The target is the protein DsrB from Sodalis glossinidius.

Target sequence: MKLHNRVTVKTDGGPRREGTILAVEEFSEGVMYLVSLDDYPTGIWFFNELSSPDGIFVEPVVGETQAK

Starting antibody Fv, numbered sequentially along each chain: VH: QVQLVQSGAEVKKPGASVKVSCKASGYTFTEYFIHWVRQAPGQGLEWMGYIHPGDGVTSYHQNFKDRVTMTRDTSISTAYMELSRLRSDDTAVYYCARFVYSVRKGYAMDIWGQGTTVTVSS VL: DIVMSQSPSSLSASVGDRVTITCKSSQSILYRYLKRNPLAWYQQKPGKSPKLLIYWADKLESGVPDRFSGSGSGTDFTLTISSLQPEDFATYYCQQAYKGITFGQGTKLEIK

A model of the two together, with the target as the first chain:
């Protein structure tokens, strides 16, 4: 996942929210993502843990089937 | 040397538009967000929005959303802010600023343009 | 918008004084996981553009004198100048970047 990619983020008890990556910063324990949301245009920082499936907060947007 | 150089002062009539330019030098233009901030005479700082020059993605404060357009030309490392349907209370100094989005390196507007005075008078 | 309220709006001080300026947000701006606050302090002199002093609430920008320091978390933040110099007379602004961008109304620091 890179800068400008559309992603979904895990929220506290609510549905996953869609956003855009504004920054990516790698650490030895995982990757920090700054993700813009509609009400947070300057973004919220999320962390994906390396080697921990339950610690994955940011995922790529699953492709949509275009109606046509 | 890292700097942002803005276009010169403008005098406009109500109802007109203004387009301010902001030329970057000394760093990779497409890697940093450019924010636009204005300051009315004797007043504080008011955020208008940002553009990311790499992909052209913008976000505008809702007070300006219907009247502002932010663009860039990556071939000349220049960002633009256009404000339409000008009113007398749009009289201000308009700044562009580079914003650093990094846990390690910074999280603020670290480089500012010199400002562009826009005067709107009837 | 998150409202940033500075206090005082103006103050007079002498060279060598310790000066404290406060900034209060209408809601917490703490990134809980990161344990950092996207809060910056700027200095602006008449006719000049703002200059960054502090980022992440307490981190000193490169080239800024170490008499400047920042502290606070959540809703309450402080800029301190430990020994005021003649060049420090200016207007100071705090700025949050948690939910969009909002600046405090400014604090004018004048010669006594």
């Amino acid at each position: 996942m890179k800068l400008h990619n559309r992603v979904t983020v895990k929220t506290d008890g609510g549905p996953r929210r869609e956003g855009t990556i504004l920054a990516v910063e790698e650490f030895s324990e995982g990757v920090m993502y700054l993700v813009s949301l509609d009400d947070y245009p300057t973004g919220i920082w999320f962390f994906n843990e390396l080697s921990s499936p339950d610690g994955i907060f940011v995922e790529p947007v699953v492709g949509e089937t275009q109606a046509k | 040397q890292v700097q942002l150089v803005q276009s010169g002062a403008e005098v406009k009539k109500p109802g007109a538009s203004v387009k301010v330019s902001c030329k970057a030098s000394g760093y990779t233009f497409t890697e940093y967000f450019i924010h636009w901030v204005r300051q009315a005479p004797g007043q504080g700082l008011e955020w208008m929005g940002y553009i990311h020059p790499g992909d052209g993605v913008t976000s505008y404060h809702q007070n300006f959303k219907d009247r502002v357009t932010m663009t860039r030309d990556t071939s000349i490392s220049t960002a633009y802010m256009e404000l339409s349907r000008l009113r007398s209370d749009d009289t201000a100094v308009y700044y562009c600023a580079r914003f650093v989005y990094s846990v390690r390196k910074g999280y603020a507007m670290d480089i500012w343009g010199q400002g562009t005075t826009v005067t709107v008078s009837s | 918008d998150i409202v940033m309220s500075q206090s005082p709006s103006s103050l007079s001080a002498s060279v060598g004084d310790r000066v404290t300026i406060t900034c209060k947000s209408s809601q917490s701006i703490l990134y809980r996981y990161l344990k950092r606050n996207p809060l910056a302090w700027y200095q602006q002199k008449p006719g000049k553009s703002p200059k960054l002093l502090i980022y992440w609430a307490d981190k000193l920008e490169s080239g800024v004198p170490d008499r400047f320091s920042g502290s606070g978390s959540g809703t309450d933040f402080t800029l301190t100048i430990s020994s005021l110099q003649p060049e420090d007379f200016a207007t100071y602004y705090c700025q949050q970047a948690y939910k969009g961008i909002t600046f405090g109304q400014g604090t004018k620091l004048e010669i006594k």

Every structure described here was computed, and every gain, loss or tie is an estimate rather than a measurement.

## Trial 1: Heavy-chain Y101A and light-chain Y31N

Two tyrosines were replaced, through heavy-chain Y101A in CDR-H3 and light-chain Y31N in CDR-L1. The pair was predicted to improve binding over the starting design, and this variant became the reference on which the next changes were made.

Heavy-chain Tyr101 had rested against target Leu34, whereas alanine only grazed Ala23, Leu34 and Trp45. Light-chain Tyr31 had packed against target Ile44 and Trp45 and hydrogen-bonded to the Gly43 backbone. Asparagine bonded to the Trp45 backbone instead, while heavy-chain Tyr107 lost its hydrogen bond to that tryptophan. A short amide suits the exposed backbone of a strand, which may explain the gain, but neither change was tested alone.

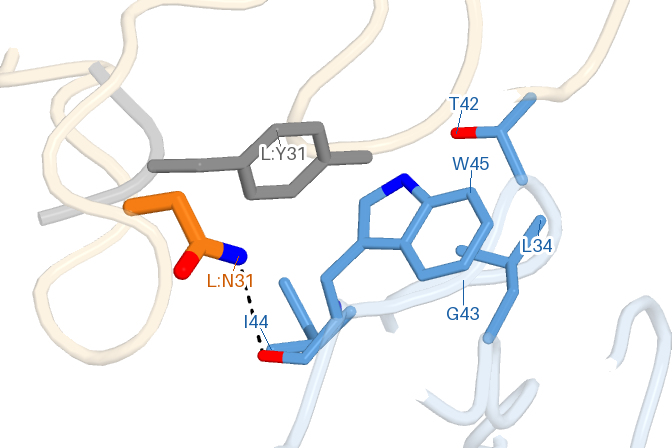
Light-chain Y31N near target Gly43, Ile44 and Trp45, with the old side chain in gray, the new one in orange and target residues in blue. These views use one predicted model apiece and draw its polar contacts as dashes; the text follows the consensus of the predictions, so the two can differ.

## Trial 2: Light-chain N31F and K99I

With N31F in CDR-L1 and K99I in CDR-L3, the antibody was predicted to bind far worse, so the reference stayed.

Light-chain Asn31 had bonded to the target's Trp45 backbone, and light-chain Lys99 had lain against target Asp39 and Tyr40. The variant could not be placed reliably, leaving its contacts unknown. Phenylalanine cannot reproduce the amide's hydrogen bond, and isoleucine removes a positive charge near an aspartate, so either could have been responsible.

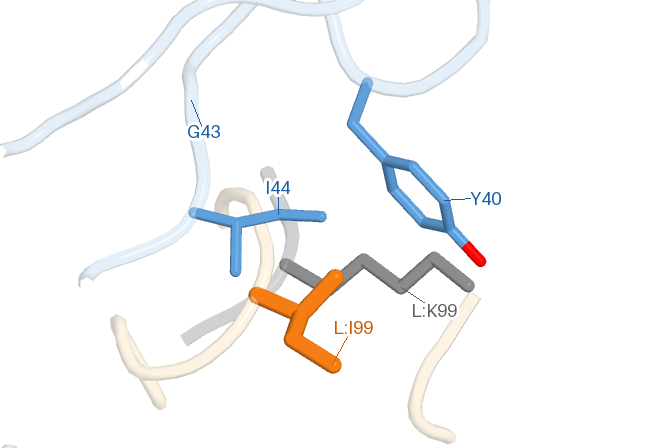
Light-chain K99I near target Tyr40, Gly43 and Ile44, with the old binder overlaid on the new pose.

## Trial 3: Heavy-chain H52Y

H52Y, in CDR-H2, was predicted to leave binding about the same and was not kept.

The histidine had only brushed target Leu3, and the larger tyrosine ring packed against it. Elsewhere, light-chain Arg32 gained contact with target Asp12. Touching more of the target's loops brought no clear benefit here.

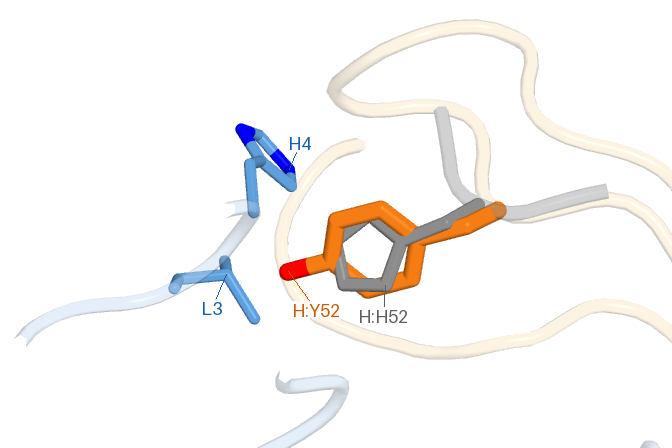
Heavy-chain H52Y beside target Leu3 and His4.

## Trial 4: Heavy-chain A101V

The CDR-H3 change A101V was predicted to destabilize the complex severely, and the reference kept its alanine.

That alanine sat just within reach of target Ala23, Leu34 and Trp45. No trustworthy arrangement emerged for valine. Size alone is a poor explanation, since the starting design had accommodated tyrosine here. Valine branches right beside the backbone, which may have crowded its neighbors or altered the loop's shape.

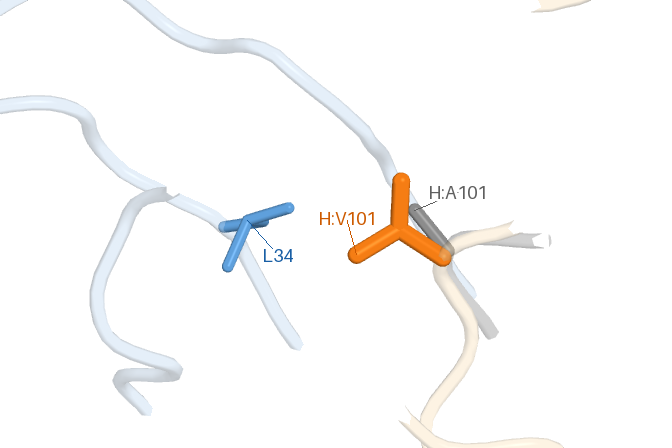
Heavy-chain A101V next to target Leu34.

## Trial 5: Heavy-chain V57L

V57L lengthened a side chain in CDR-H2 and was predicted to improve binding slightly. The variant became the reference.

Valine had made no consistent contact with the target. Leucine just reached target Leu22, and nearby heavy-chain His52 now packed against target His4. A somewhat closer fit at this edge of the interface would be consistent with the small gain.

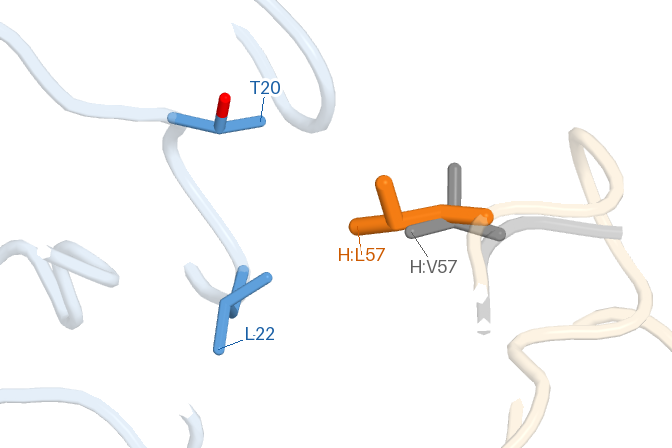
Heavy-chain V57L with target Thr20 and Leu22.

## Trial 6: Heavy-chain F33Y and light-chain Y98F

Heavy-chain F33Y added a hydroxyl in CDR-H1, while light-chain Y98F removed one in CDR-L3. Together they were predicted to stabilize the complex, and both entered the reference.

Heavy-chain Tyr33 preserved phenylalanine's packing against target Leu22 and added hydrogen bonds to His4 and the Leu22 backbone. Light-chain Tyr98 had contacted target Tyr40 and Ile44, and in this model Phe98 retained only Tyr40. In the heavy chain, Leu57 also settled against target His4, while Tyr50 stopped packing against target Pro41. The new hydrogen bonds are a plausible source of the gain, although this trial could not separate the two changes.

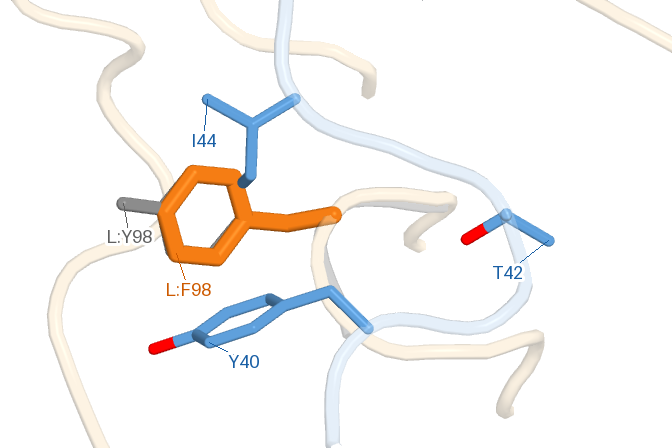
Light-chain Y98F among target Tyr40, Thr42 and Ile44.

## Trial 7: Light-chain Y33H

A variant carrying Y33H in CDR-L1 was predicted to bind better and took over as the reference.

Tyrosine had lain against an aromatic patch formed by target Trp45, Phe46 and Phe57. Histidine packed against Phe46, Phe47 and Phe57 and also hydrogen-bonded to the Phe47 backbone. Its compact ring probably suited the site because it could sit among aromatic side chains while presenting a nitrogen to the strand.

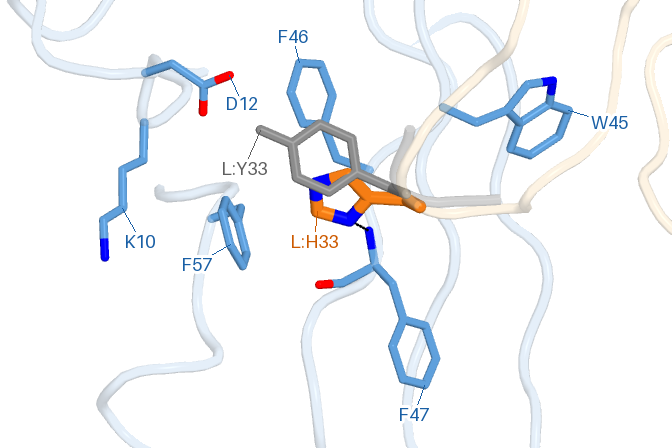
Light-chain Y33H beside target Trp45, Phe46, Phe47 and Phe57.

## Trial 8: Heavy-chain A101M and Y107M

A101M and Y107M put two methionines into CDR-H3. Predicted binding was essentially unchanged, and neither was carried forward.

Heavy-chain Met101 packed against target Leu22 and Leu34, where alanine had made only glancing contacts. Heavy-chain Met107 maintained tyrosine's packing against target Leu34 and Trp45 but lacked its bond to the Thr42 backbone. Meanwhile, target Glu25 lost its hydrogen bond from heavy-chain Ser102, along with the backbone bond and packing from heavy-chain Arg104. Added hydrophobic contact may have offset these losses.

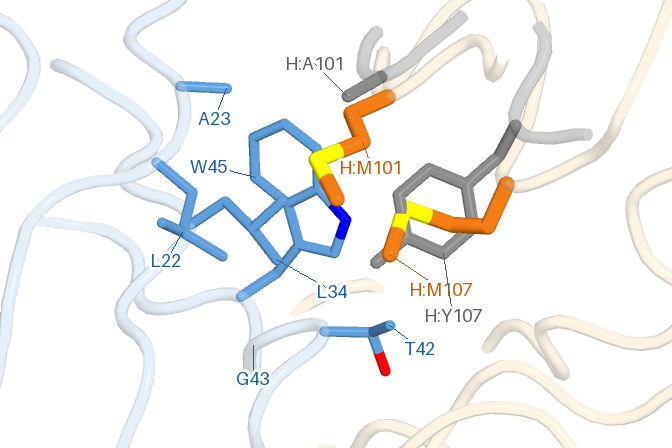
Heavy-chain A101M and Y107M with target Leu22, Leu34, Thr42 and Trp45.

## Trial 9: Heavy-chain D55V and light-chain I101Q

Combining heavy-chain D55V in CDR-H2 with light-chain I101Q in CDR-L3 was predicted to impair binding greatly. The reference was retained.

The aspartate had both packed against and hydrogen-bonded to target His4, and the isoleucine had rested on target Thr42. The new complex was too uncertain for its contacts to be read. Valine cannot supply that hydrogen bond, and glutamine puts a polar group at a packing position, so one or both may have mattered.

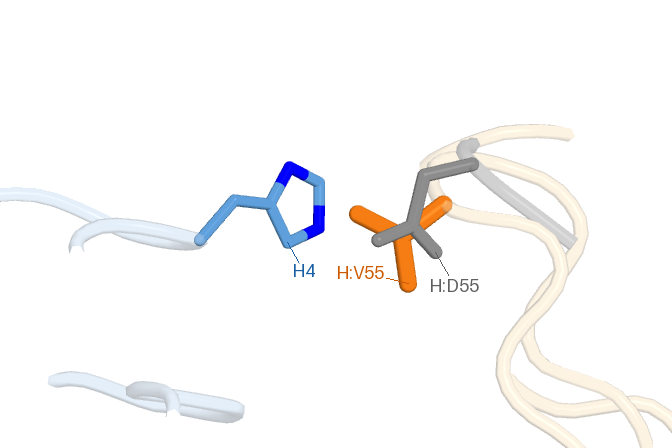
Heavy-chain D55V near target His4, with the old binder superimposed on the new pose.

## Trial 10: Heavy-chain S102A

S102A removed a single oxygen from CDR-H3. The result was predicted to bind far worse, and serine stayed in the reference.

Serine had hydrogen-bonded to target Glu25, which alanine scarcely touched. The effect spread along the heavy-chain loop: Arg104 lost its backbone bond to Glu25, and Val103 came away from target Phe27 and Met32. New contacts formed between heavy-chain Leu57 and target Thr20, heavy-chain Tyr107 and target Trp45, and light-chain His33 and target Met32, but they did not compensate. The hydroxyl likely helped hold the loop around the glutamate.

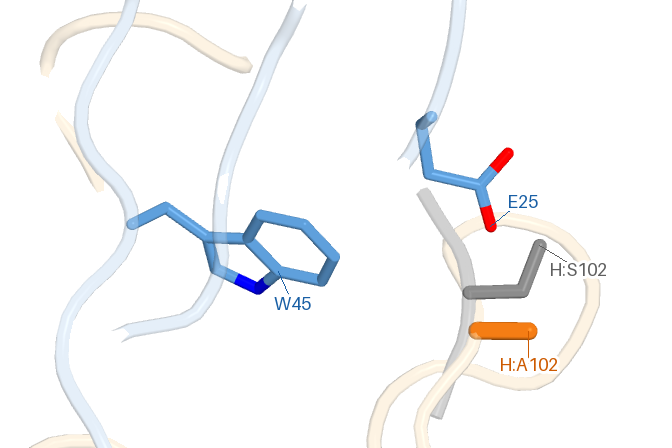
Heavy-chain S102A with target Glu25 and Trp45.

## Trial 11: Heavy-chain Y107M

Tried alone, Y107M in CDR-H3 was predicted neither to stabilize nor to destabilize the complex appreciably. The reference kept tyrosine.

Methionine again preserved the packing against target Leu34 and Trp45 while giving up the bond to the Thr42 backbone. Heavy-chain Arg104 also lost its bond to the target's Glu26 backbone. This suggests that hydrophobic coverage mattered more at position 107 than the hydroxyl did.

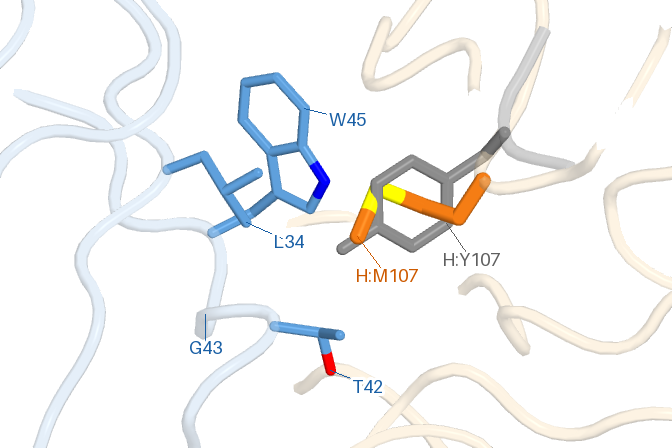
Heavy-chain Y107M near target Leu34, Thr42, Gly43 and Trp45.

## Trial 12: Light-chain N31I and W56E

N31I in CDR-L1 was paired with W56E in CDR-L2. These changes were predicted to destabilize the complex sharply and were dropped.

Both original residues had packed against target Trp45, with asparagine also bonding to its backbone. Isoleucine merely skimmed target Ile44, and glutamate found no lasting partner. Light-chain His33 and heavy-chain Tyr107 picked up interactions with Trp45, but heavy-chain Ser102 and Arg104 lost hydrogen bonds to target Glu25. Disturbing the tryptophan's surroundings may have shifted the wider interface, though each change's share is unknown.

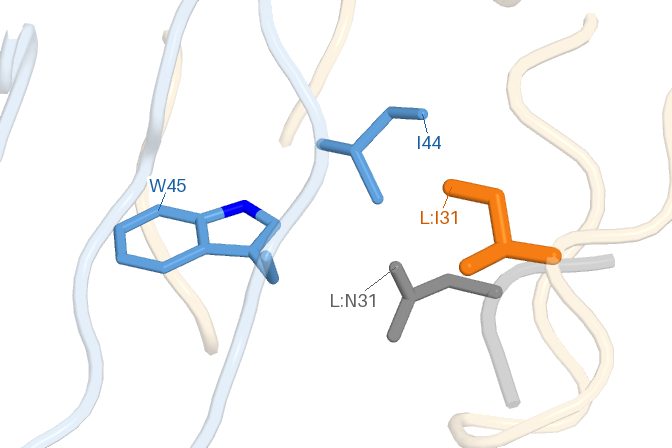
Light-chain N31I beside target Ile44 and Trp45.

## Trial 13: Light-chain L34A and G100S

L34A shortened a CDR-L1 side chain and G100S added one in CDR-L3. The combination was predicted to impair binding, leaving the reference in place.

Light-chain Leu34 had packed against target Met32 and Trp45, which alanine hardly reached. Light-chain Ser100 kept glycine's backbone bond to target Thr42 and added contact with Pro41. Around it, Thr42 traded a backbone bond from light-chain Ala97 for one from light-chain Lys99 and met heavy-chain Trp47. Light-chain Asn31 also lost its bond to target Trp45. The cost could reflect poorer hydrophobic packing, rearranged loops or both.

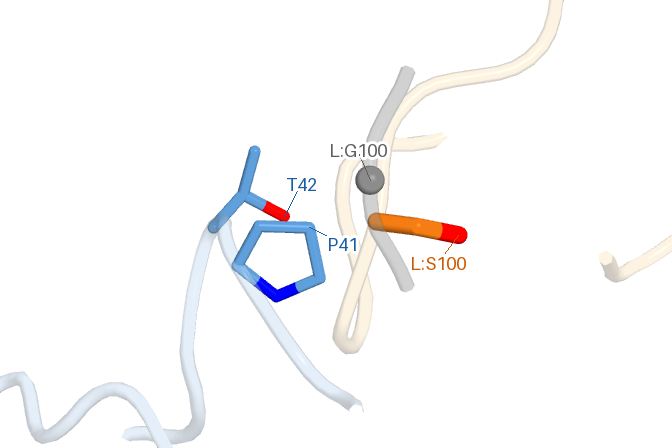
Light-chain G100S next to target Pro41 and Thr42.

## Trial 14: Light-chain H33W

After H33W in CDR-L1, the antibody was predicted to bind worse, so histidine remained in the reference.

Tryptophan still packed against target Phe46, Phe47 and Phe57 but lacked the bond to the Phe47 backbone. Packing elsewhere grew at target Thr42 and Asp12 and diminished at Glu25, Ile44 and Trp45. Both tyrosine and tryptophan missed the backbone bond and fared worse than histidine, suggesting that a well-placed nitrogen was worth more than a larger ring.

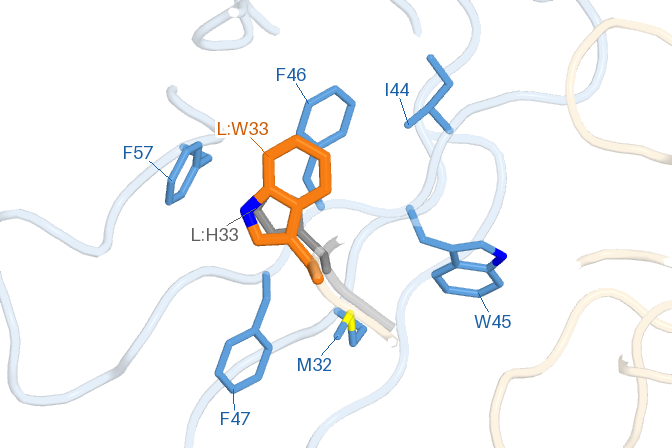
Light-chain H33W with target Trp45, Phe46, Phe47 and Phe57.

## What DsrB wants from a binder

The best design was the reference established in trial 7, which was predicted to bind far better than the start and had a confidently modelled interface. It carried heavy-chain F33Y, V57L and Y101A with light-chain Y31N, Y33H and Y98F.

Final sequence: VH: QVQLVQSGAEVKKPGASVKVSCKASGYTFTEYYIHWVRQAPGQGLEWMGYIHPGDGLTSYHQNFKDRVTMTRDTSISTAYMELSRLRSDDTAVYYCARFVASVRKGYAMDIWGQGTTVTVSS VL: DIVMSQSPSSLSASVGDRVTITCKSSQSILNRHLKRNPLAWYQQKPGKSPKLLIYWADKLESGVPDRFSGSGSGTDFTLTISSLQPEDFATYYCQQAFKGITFGQGTKLEIK

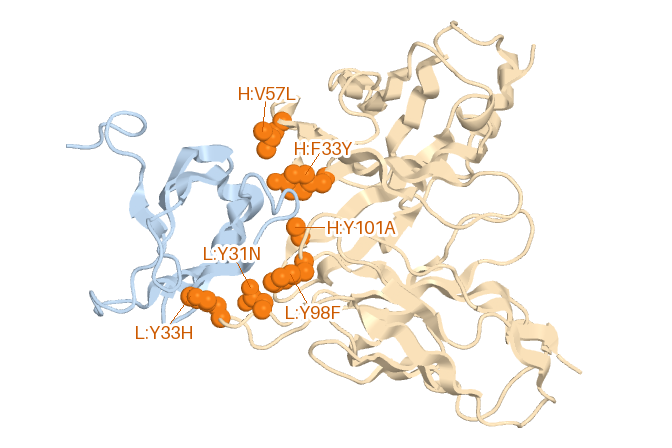
The whole final complex, with the target in pale blue, the binder in pale orange and side chains that differ from the start as orange spheres.

In the heavy chain, the predictions favor a polar grip on target Glu25, built from the Ser102 hydroxyl, the backbones of Val103 and Arg104, and a salt bridge from Arg104. The evidence is most direct for serine. Around target His4 and Leu22, they favor hydrogen-bonding Tyr33 and Asp55, although both were only changed in pairs, with a slight benefit from Leu57. Position 107 accepts tyrosine or methionine over target Leu34 and Trp45, and position 52 accepts histidine or tyrosine.

In the light chain, the predictions favor compact polar side chains that reach the target's backbone: histidine at 33 for Phe47 and, less certainly, asparagine at 31 for Trp45. Light-chain Leu34 and Trp56 provide hydrophobic cover for that tryptophan, while CDR-L3 residues 97 to 101 lie along the target loop from Asp39 to Thr42.

The clearest changes to avoid are alanine at heavy-chain 102, valine at heavy-chain 101 and a larger ring at light-chain 33. Paired changes also argue for caution with hydrophobic replacements at heavy-chain 55 and light-chain 31 and 99, and with stripping away the packing around target Trp45. Overall, the predictions favor well-placed hydrogen bonds backed by hydrophobic packing over added bulk alone.